# A Helix Against a Strand Face: Binding a DUF3168 Domain

The target is a DUF3168 domain-containing protein from *Cupriavidus*, a member of a family named for its unknown function. The binder is a minibinder of 69 residues. Every structure and every ranking here comes out of computation; nothing was measured at the bench.

Target sequence: MSKALEILQAIKERLATIRVAGGYQTDIGVRVYLGREFGNDEQDPVPLASLHDGSGENKSDMRPHAGTNTWARSFVIEAFDVCDPDNPLVKAHALIADIKRAVFKDGGLDGLVMNLRIVGDRAMPRAAGSKTVCAQVLGAVEYLEKPTAP

Starting binder sequence: KISTDLFIRLDGYAFVLKKEIKYRNKDKEEAKKKIDSLDKKYQYLKDNPDEYESDDEVIQALIDFFEKL

In silico complex, binder last:
Amino acid sequence: MSKALEILQAIKERLATIRVAGGYQTDIGVRVYLGREFGNDEQDPVPLASLHDGSGENKSDMRPHAGTNTWARSFVIEAFDVCDPDNPLVKAHALIADIKRAVFKDGGLDGLVMNLRIVGDRAMPRAAGSKTVCAQVLGAVEYLEKPTAP
Amino acid sequence: KISTDLFIRLDGYAFVLKKEIKYRNKDKEEAKKKIDSLDKKYQYLKDNPDEYESDDEVIQALIDFFEKL
Repeated sequence: MSKALEILQAIKERLATIRVAGGYQTDIGVRVYLGREFGNDEQDPVPLASLHDGSGENKSDMRPHAGTNTWARSFVIEAFDVCDPDNPLVKAHALIADIKRAVFKDGGLDGLVMNLRIVGDRAMPRAAGSKTVCAQVLGAVEYLEKPTAP
Repeated sequence: KISTDLFIRLDGYAFVLKKEIKYRNKDKEEAKKKIDSLDKKYQYLKDNPDEYESDDEVIQALIDFFEKL
């Protein structure tokens, strides 16, 4: 398993803890996917979260044969849940808060990374009158990787 | 060229804005055209960050372009 995938799996495990029974506002931890694409026809069961891999960049690019390189990698967490169609932002911000609390509770991800951090967030109501809402949290990590033995 | 911090921010926003295009457009072909257009703008900004006075202006340029789609 690559280091990048190991990091994504660890983030997914944190997302899976988001349950009302665990003191959160939502239950998106019941269905957590890696890179699942969703349509705009609202056929997928909610609540759910999907963790998407962003791009990686080698910060140590000029030393590819050196023992260890520092990488930076972006990622995006999407969450969908039922909402009040008249006030979709209420649920959207509950989703954002739950994700921030569960995923970004420390900067080390149990020693896998050096700099797990929030980059941004967006609340995105779906179609007008929709009974579901999407929320997105943008994150980044920095981690060490050997070019010859990832 | 582009700093790692700006790259990470720009990459994350490009992803999120492409998702918003997908979710706002029921016509898959129209959505694809807009996504392709946003990708071209993203690539231009990634390659030319020095045309702006700050990292925030680069990010805003992507957002402004998105809002015109």

## How the starting helix sits

The first helix of the binder, helix 1, does nearly all the work. It lies across a face of the target built mostly from strands, with loops at the edge.

At its early end, T4, F7 and I8 rest on target residues K59, S55, E57 and the stretch A72 to S74, while D11 hydrogen-bonds with S55 and S74. In the middle, Y13, F15 and V16 cover a greasier patch that includes V76 and L138. Further along come the charges: K19 pairs with target E37 and E78, E20 with R122, and K22 with E37. Y23 closes the helix against E78, F80 and M124, and N25, in the loop that follows, reaches N40 through its backbone.

Mutations are tried in rounds, each on the parent, the highest-ranked design at that point. A variant that outranks the parent replaces it.

## The charged stretch of helix 1

Round 1 combines E20G, late in helix 1, with N25T, in the loop just after it. The variant ranks far worse than the parent, which stays in place. In the parent, E20 forms a salt bridge with target R122 and lies against M124; the variant has no docked arrangement the model trusts. Glycine has no side chain to offer R122, which probably hurts, but the share owed to N25T is unknown.

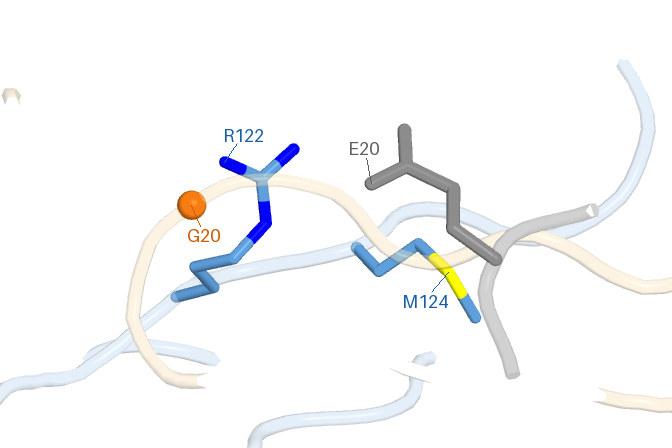
E20G, with the old side chain gray, the new residue orange and target residues R122 and M124 blue, laid onto the earlier design's pose. These views use one predicted model apiece and draw its polar contacts as dashes; the discussion ignores those that don't recur across predictions.

Round 2 pairs I8E, near the start of helix 1, with K22R, near its end. It comes out far behind in the prediction, and the parent is kept. I8 sits against target A72, R73 and S74, and K22 pairs with E37 while its side chain hydrogen-bonds to the backbone of F38. No reliable placement emerges for the variant. One possible cost is a charged side chain where an oily one had been, though the two mutations cannot be separated.

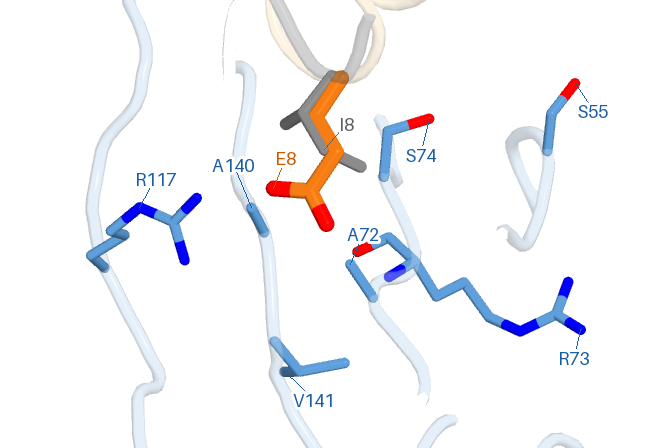
I8E beside target residues A72, R73, S74 and R117, laid onto the earlier design's pose.

Round 3 makes a single change, E20F. It underperforms in silico, and the parent stands. This time the result belongs to position 20 alone. Phenylalanine could still cover M124, but it has no charge with which to answer R122, and that is the likely loss. The model is again unsure how the variant docks.

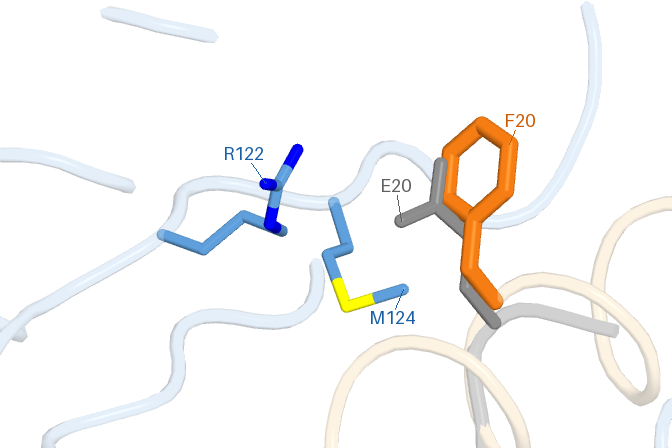
E20F, shown with target residues R122 and M124.

## The end of helix 1 and the loop beyond

Round 4 joins Y23D, at the end of helix 1, to K26M, in the following loop. The pair is far inferior by the score, so the parent carries on. Y23 hydrogen-bonds with target E78 and covers F80 and M124, whereas K26 only grazes N40. Aspartate brings a negative charge close to E78 and gives up the broad ring, a plausible reason for the drop. The variant's own contacts cannot be read with any confidence.

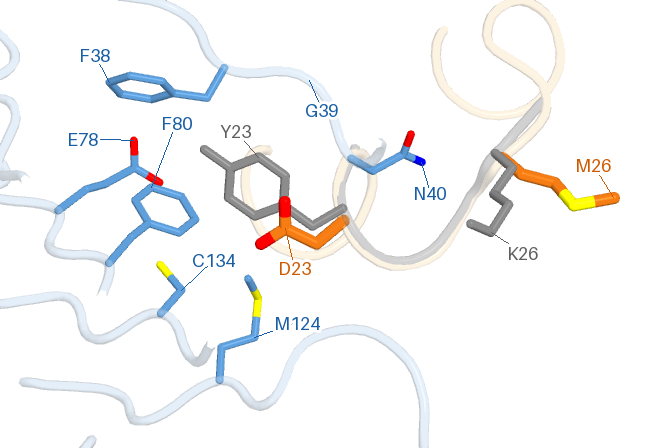
Y23D and K26M near target residues G39, N40, E78, F80 and M124, laid onto the earlier design's pose.

Round 5 tests K22E/Y23H, two neighbors at the end of helix 1. The prediction places it far below the parent, which remains. K22 had paired with target E37, and glutamate there would set like charges against each other; that may explain part of the fall. Histidine, smaller than tyrosine, changes the next position at the same time, so neither mutation can be blamed alone, and the binding pose is uncertain.

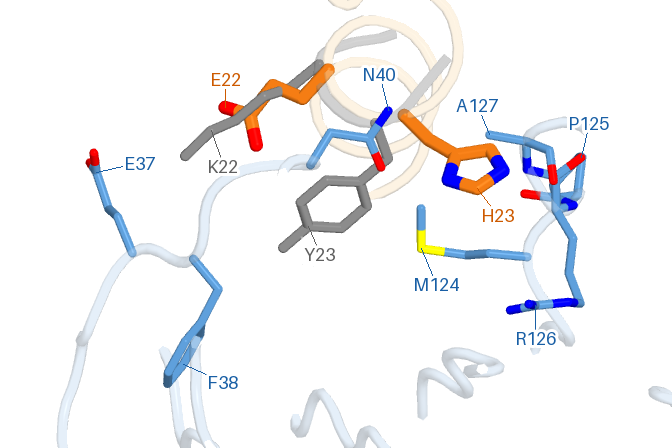
K22E and Y23H with target residues E37, F38, N40, M124 and R126.

## Along the length of helix 1

Round 6 replaces one residue in the middle of helix 1, Y13M. The variant ranks far worse, and the parent is unchanged. Y13 lies against target L138, its one clear contact. Methionine is also greasy but lacks the aromatic ring, which may matter here. So slim a contact does not account for so large a drop, and the model offers no dependable pose to examine.

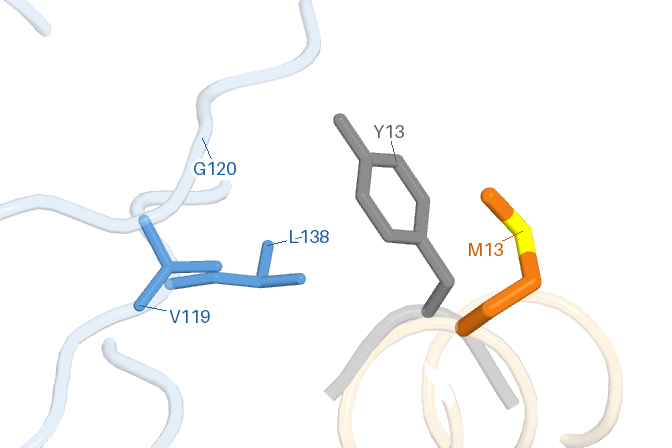
Y13M, with target residues V119, G120 and L138.

Round 7 brings together F7Q, early in helix 1, and E20Y, late in it. The double variant falls behind in the prediction, leaving the parent as it was. F7 had rested on target S55 and E57, and E20 had held R122. Tyrosine, being neutral, cannot replace that salt bridge, a likely part of the cost. How much F7Q adds is not known, and the docked arrangement is not trusted.

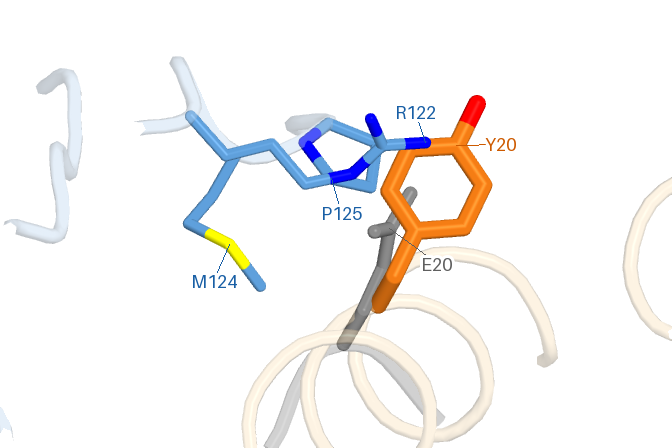
E20Y, with target residues R122, M124 and P125.

Round 8 couples F7L in helix 1 with K26E in the loop after it. By the score it is far inferior, and the parent keeps its place. Leucine is still greasy, and K26 had little contact with N40 to lose. The known contacts therefore do not explain the size of the fall, and no confident model of the variant's interface exists to fill the gap.

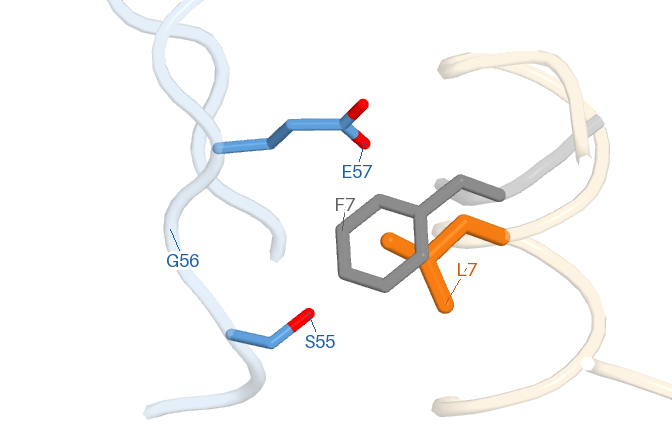
F7L, with target residues S55, G56 and E57.

Round 9 changes D5E, near the start of helix 1, and L17N, past its middle. This variant, too, ranks far below the parent, which is retained. Both original residues lie at the fringe: D5 comes near target R117 and L17 near R122, neither with a firm contact. The first mutation keeps its charge, while the second swaps an oily side chain for a polar one. Those contacts are too faint to explain the result.

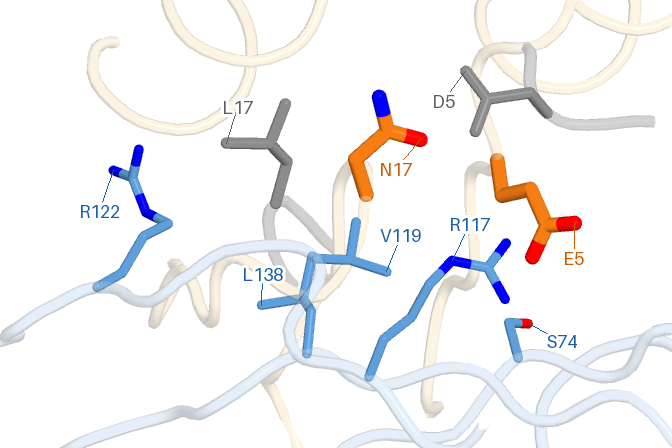
D5E and L17N with target residues S74, R117, V119, R122 and L138, laid onto the earlier design's pose.

## The central face and its two edges

Round 10 introduces V16A, in the middle of helix 1, with Y23W, at its end. It ranks better than the parent and becomes the new one. W23 gives up the hydrogen bond to target E78 but spreads over G39, F80, M124, R126, T132, V133 and C134, and its side chain hydrogen-bonds to the backbone of M124. A16 keeps V76 and L138, loses its contact with R122, and hydrogen-bonds to Q136 through its own backbone. Tryptophan's larger aromatic surface plausibly helps, but the gain belongs to the pair.

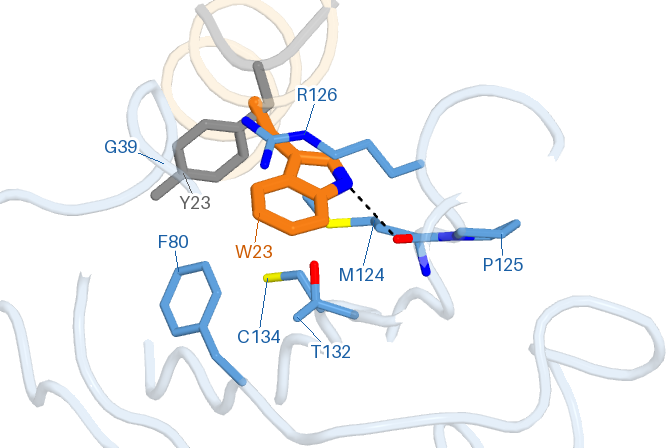
Y23W among target residues G39, F80, M124, R126 and C134.

Round 11 alters one residue in the middle of helix 1, F15W. The outcome is a far worse rank, and the round 10 design remains the parent. F15 touches target H52 and V76. Since tryptophan is also aromatic but bulkier, a shortage of room is a reasonable inference. The variant's pose is too uncertain to confirm it.

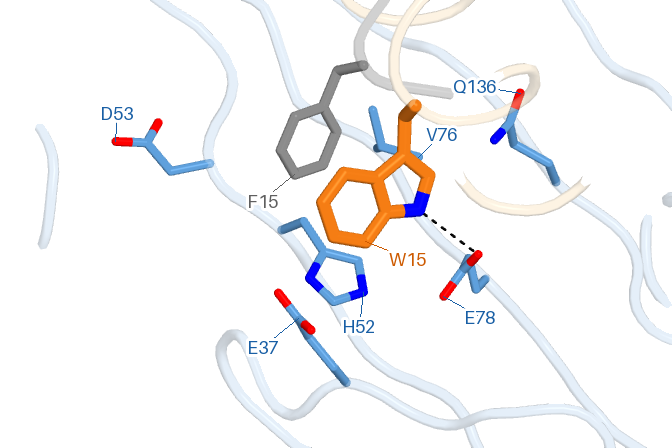
F15W, with target residues H52, V76, E78 and Q136.

Round 12 sets F15I beside K19R, both in helix 1. The variant comes out far ahead in the prediction and takes over as parent. I15 keeps V76 and lets go of H52. R19 still touches E37, H52 and E78, now forms its salt bridge with E78 rather than E37, and adds a side-chain hydrogen bond to the backbone of F38. Arginine's capacity for several polar contacts at once may contribute, yet the two mutations arrive together and share the credit. Some contacts of L17 and W23 disappear along the way.

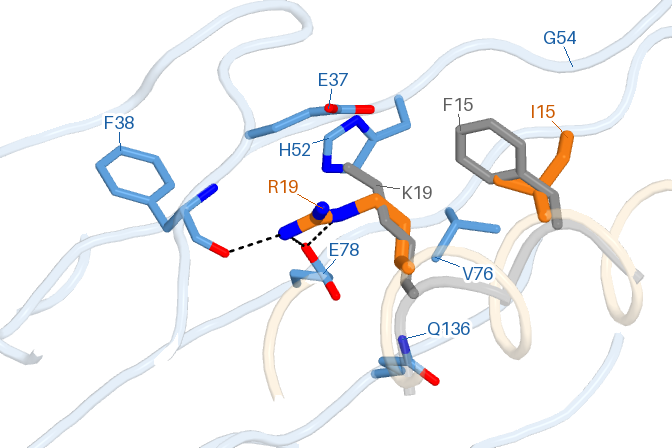
F15I and K19R with target residues E37, F38, H52, V76 and E78.

## The early end of helix 1, and helix 3

Round 13 tries F7P/I8V, adjacent residues near the start of helix 1. It ranks about level with the parent, which is kept. P7 holds on to target E57 but not S55; V8 keeps A72, R73 and S74 and also meets A140. Valine is only slightly smaller than isoleucine and just as greasy, which fits the even result. Nearby, T4 loses its contacts with E57 and K59, and D11 loses a hydrogen bond with S55, with no clear net cost.

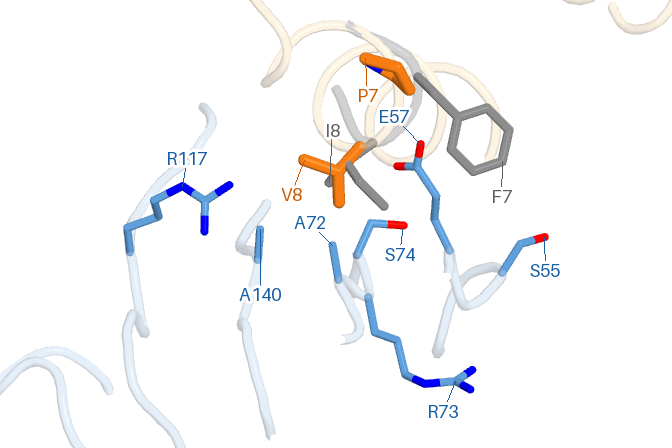
F7P and I8V with target residues S55, E57, A72, R73, S74 and A140.

Round 14 moves to helix 3 with F66Y. In silico it performs far worse, and the parent stays. The residue skims target R122 both before and after. Elsewhere, T4 loses E57 and R24 loses its hydrogen bond to the backbone of P125, while W23 gains P125. These small shifts do not explain so large a drop.

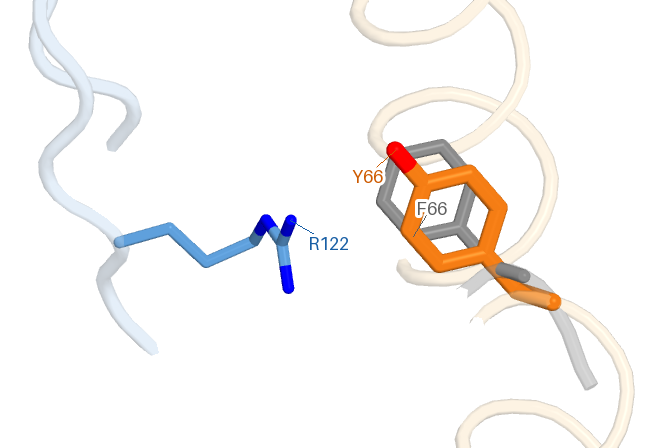
F66Y, with target residue R122.

## Position 12 and its neighbors

Round 15 makes one substitution in the first half of helix 1, G12A. The variant outperforms its parent in silico and replaces it. G12 had been only loosely near target S74, V76 and L138; A12 now rests properly on L138. One small greasy group added beside a greasy residue is the likely benefit, and no other mutation shares the credit.

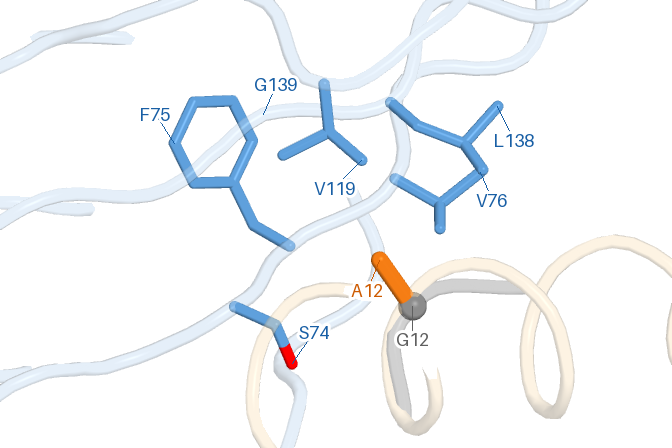
G12A, with target residues S74, V76, V119 and L138.

Round 16 links A12L and E20R, both in helix 1. The new pair ranks far worse, so the round 15 design remains the parent. E20 had been paired with target R122, and arginine there would put two positive charges face to face, a probable cost. Leucine's extra bulk at position 12 may matter too, but it is not tested alone, and the model finds no pose it can stand behind.

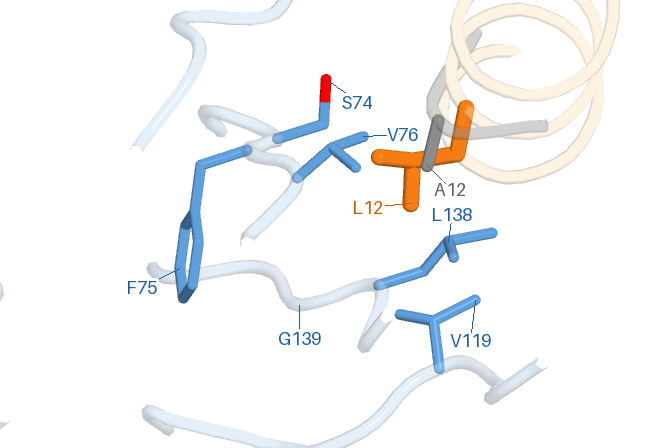
A12L, with target residues S74, V76, V119 and L138.

Round 17 trims a single side chain near the end of helix 1, K22A. The two designs are about equal by the score, and the parent is retained. K22 has a salt bridge with target E37; A22 gives that up and merely skirts G39 and N40. R19 also touches E37, which may be why the loss costs so little.

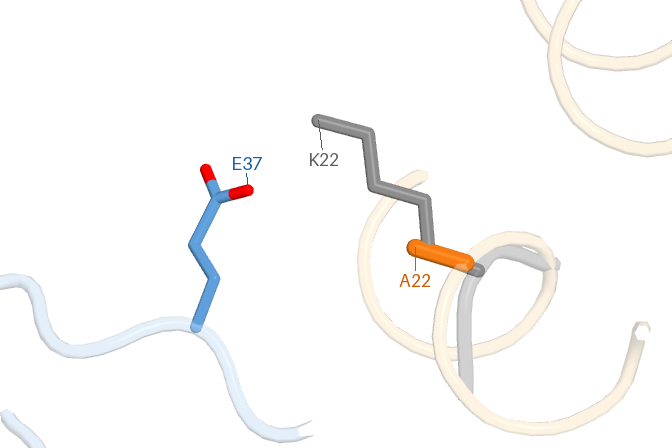
K22A, with target residue E37.

Round 18 puts tyrosine at two adjacent sites early in helix 1, F7Y/I8Y. The result is inferior by the score, and the parent is left standing. Y7 keeps E57 but loses S55. Y8 leaves R73 and S74 for K59, A140 and E142, still touching A72. Around them, T4 loses E57 and D11 loses its hydrogen bond to the backbone of S55. The larger, more polar side chain at position 8 probably disturbs the fit, although position 7 changes too.

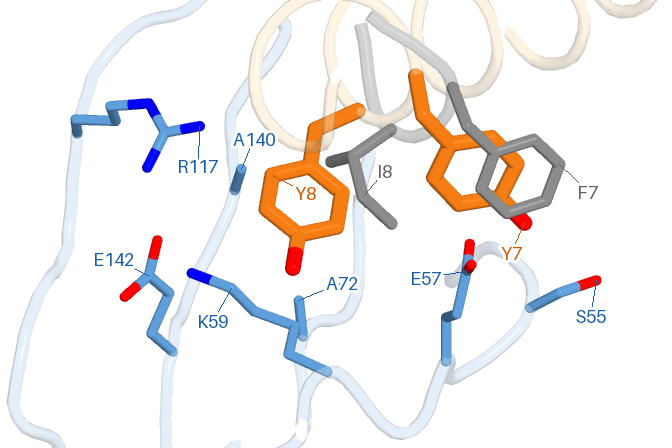
F7Y and I8Y with target residues S55, E57, K59, A72, A140 and E142.

## The assembled interface

The highest-ranked design is the one from round 15, which carries G12A, F15I, V16A, K19R and Y23W. It ranks far better than the starting design, and its modelled interface is a confident one.

Final binder sequence: KISTDLFIRLDAYAIALKREIKWRNKDKEEAKKKIDSLDKKYQYLKDNPDEYESDDEVIQALIDFFEKL

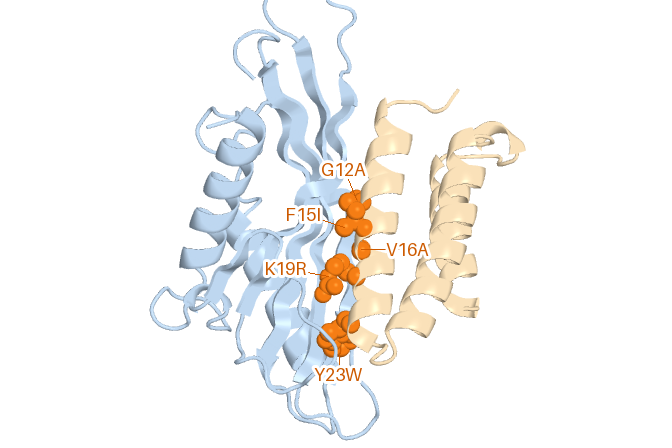
The whole final complex, with the target pale blue, the binder pale orange and the side chains that differ from the start shown as orange spheres.

## What this target wants from a binder

The predictions favor a helix that is slim and greasy in its middle, charged on its flanks and broadly aromatic at its end. Around target V76 and L138, small or modest oily side chains do well: alanine at 12, isoleucine at 15, alanine at 16. Of these, only G12A is proven alone; the other two came with partners. Tryptophan at 15 fares far worse by itself, so bulk there is best avoided. Y13 is worth keeping, since methionine is heavily penalized.

Position 20 calls for a negative charge facing R122. Phenylalanine alone ranks worse, and glycine, tyrosine and arginine all fall in combinations. Position 19 suits arginine, which reaches E37, E78 and the backbone of F38, though its gain is shared with F15I. Lysine at 22 appears optional, as alanine does about as well; glutamate there came with a large loss, but alongside Y23H.

At 23, the predictions favor tryptophan over F80, M124 and C134, again with shared credit, while aspartate and histidine sit in pairs that rank far worse. At 8, a modest greasy residue such as isoleucine or valine looks safe, and glutamate and tyrosine look risky. Position 7 is less clear, because every change there had a partner. Finally, D5E/L17N and F66Y warn that residues with faint contacts can still carry large predicted penalties, for reasons the interface does not reveal.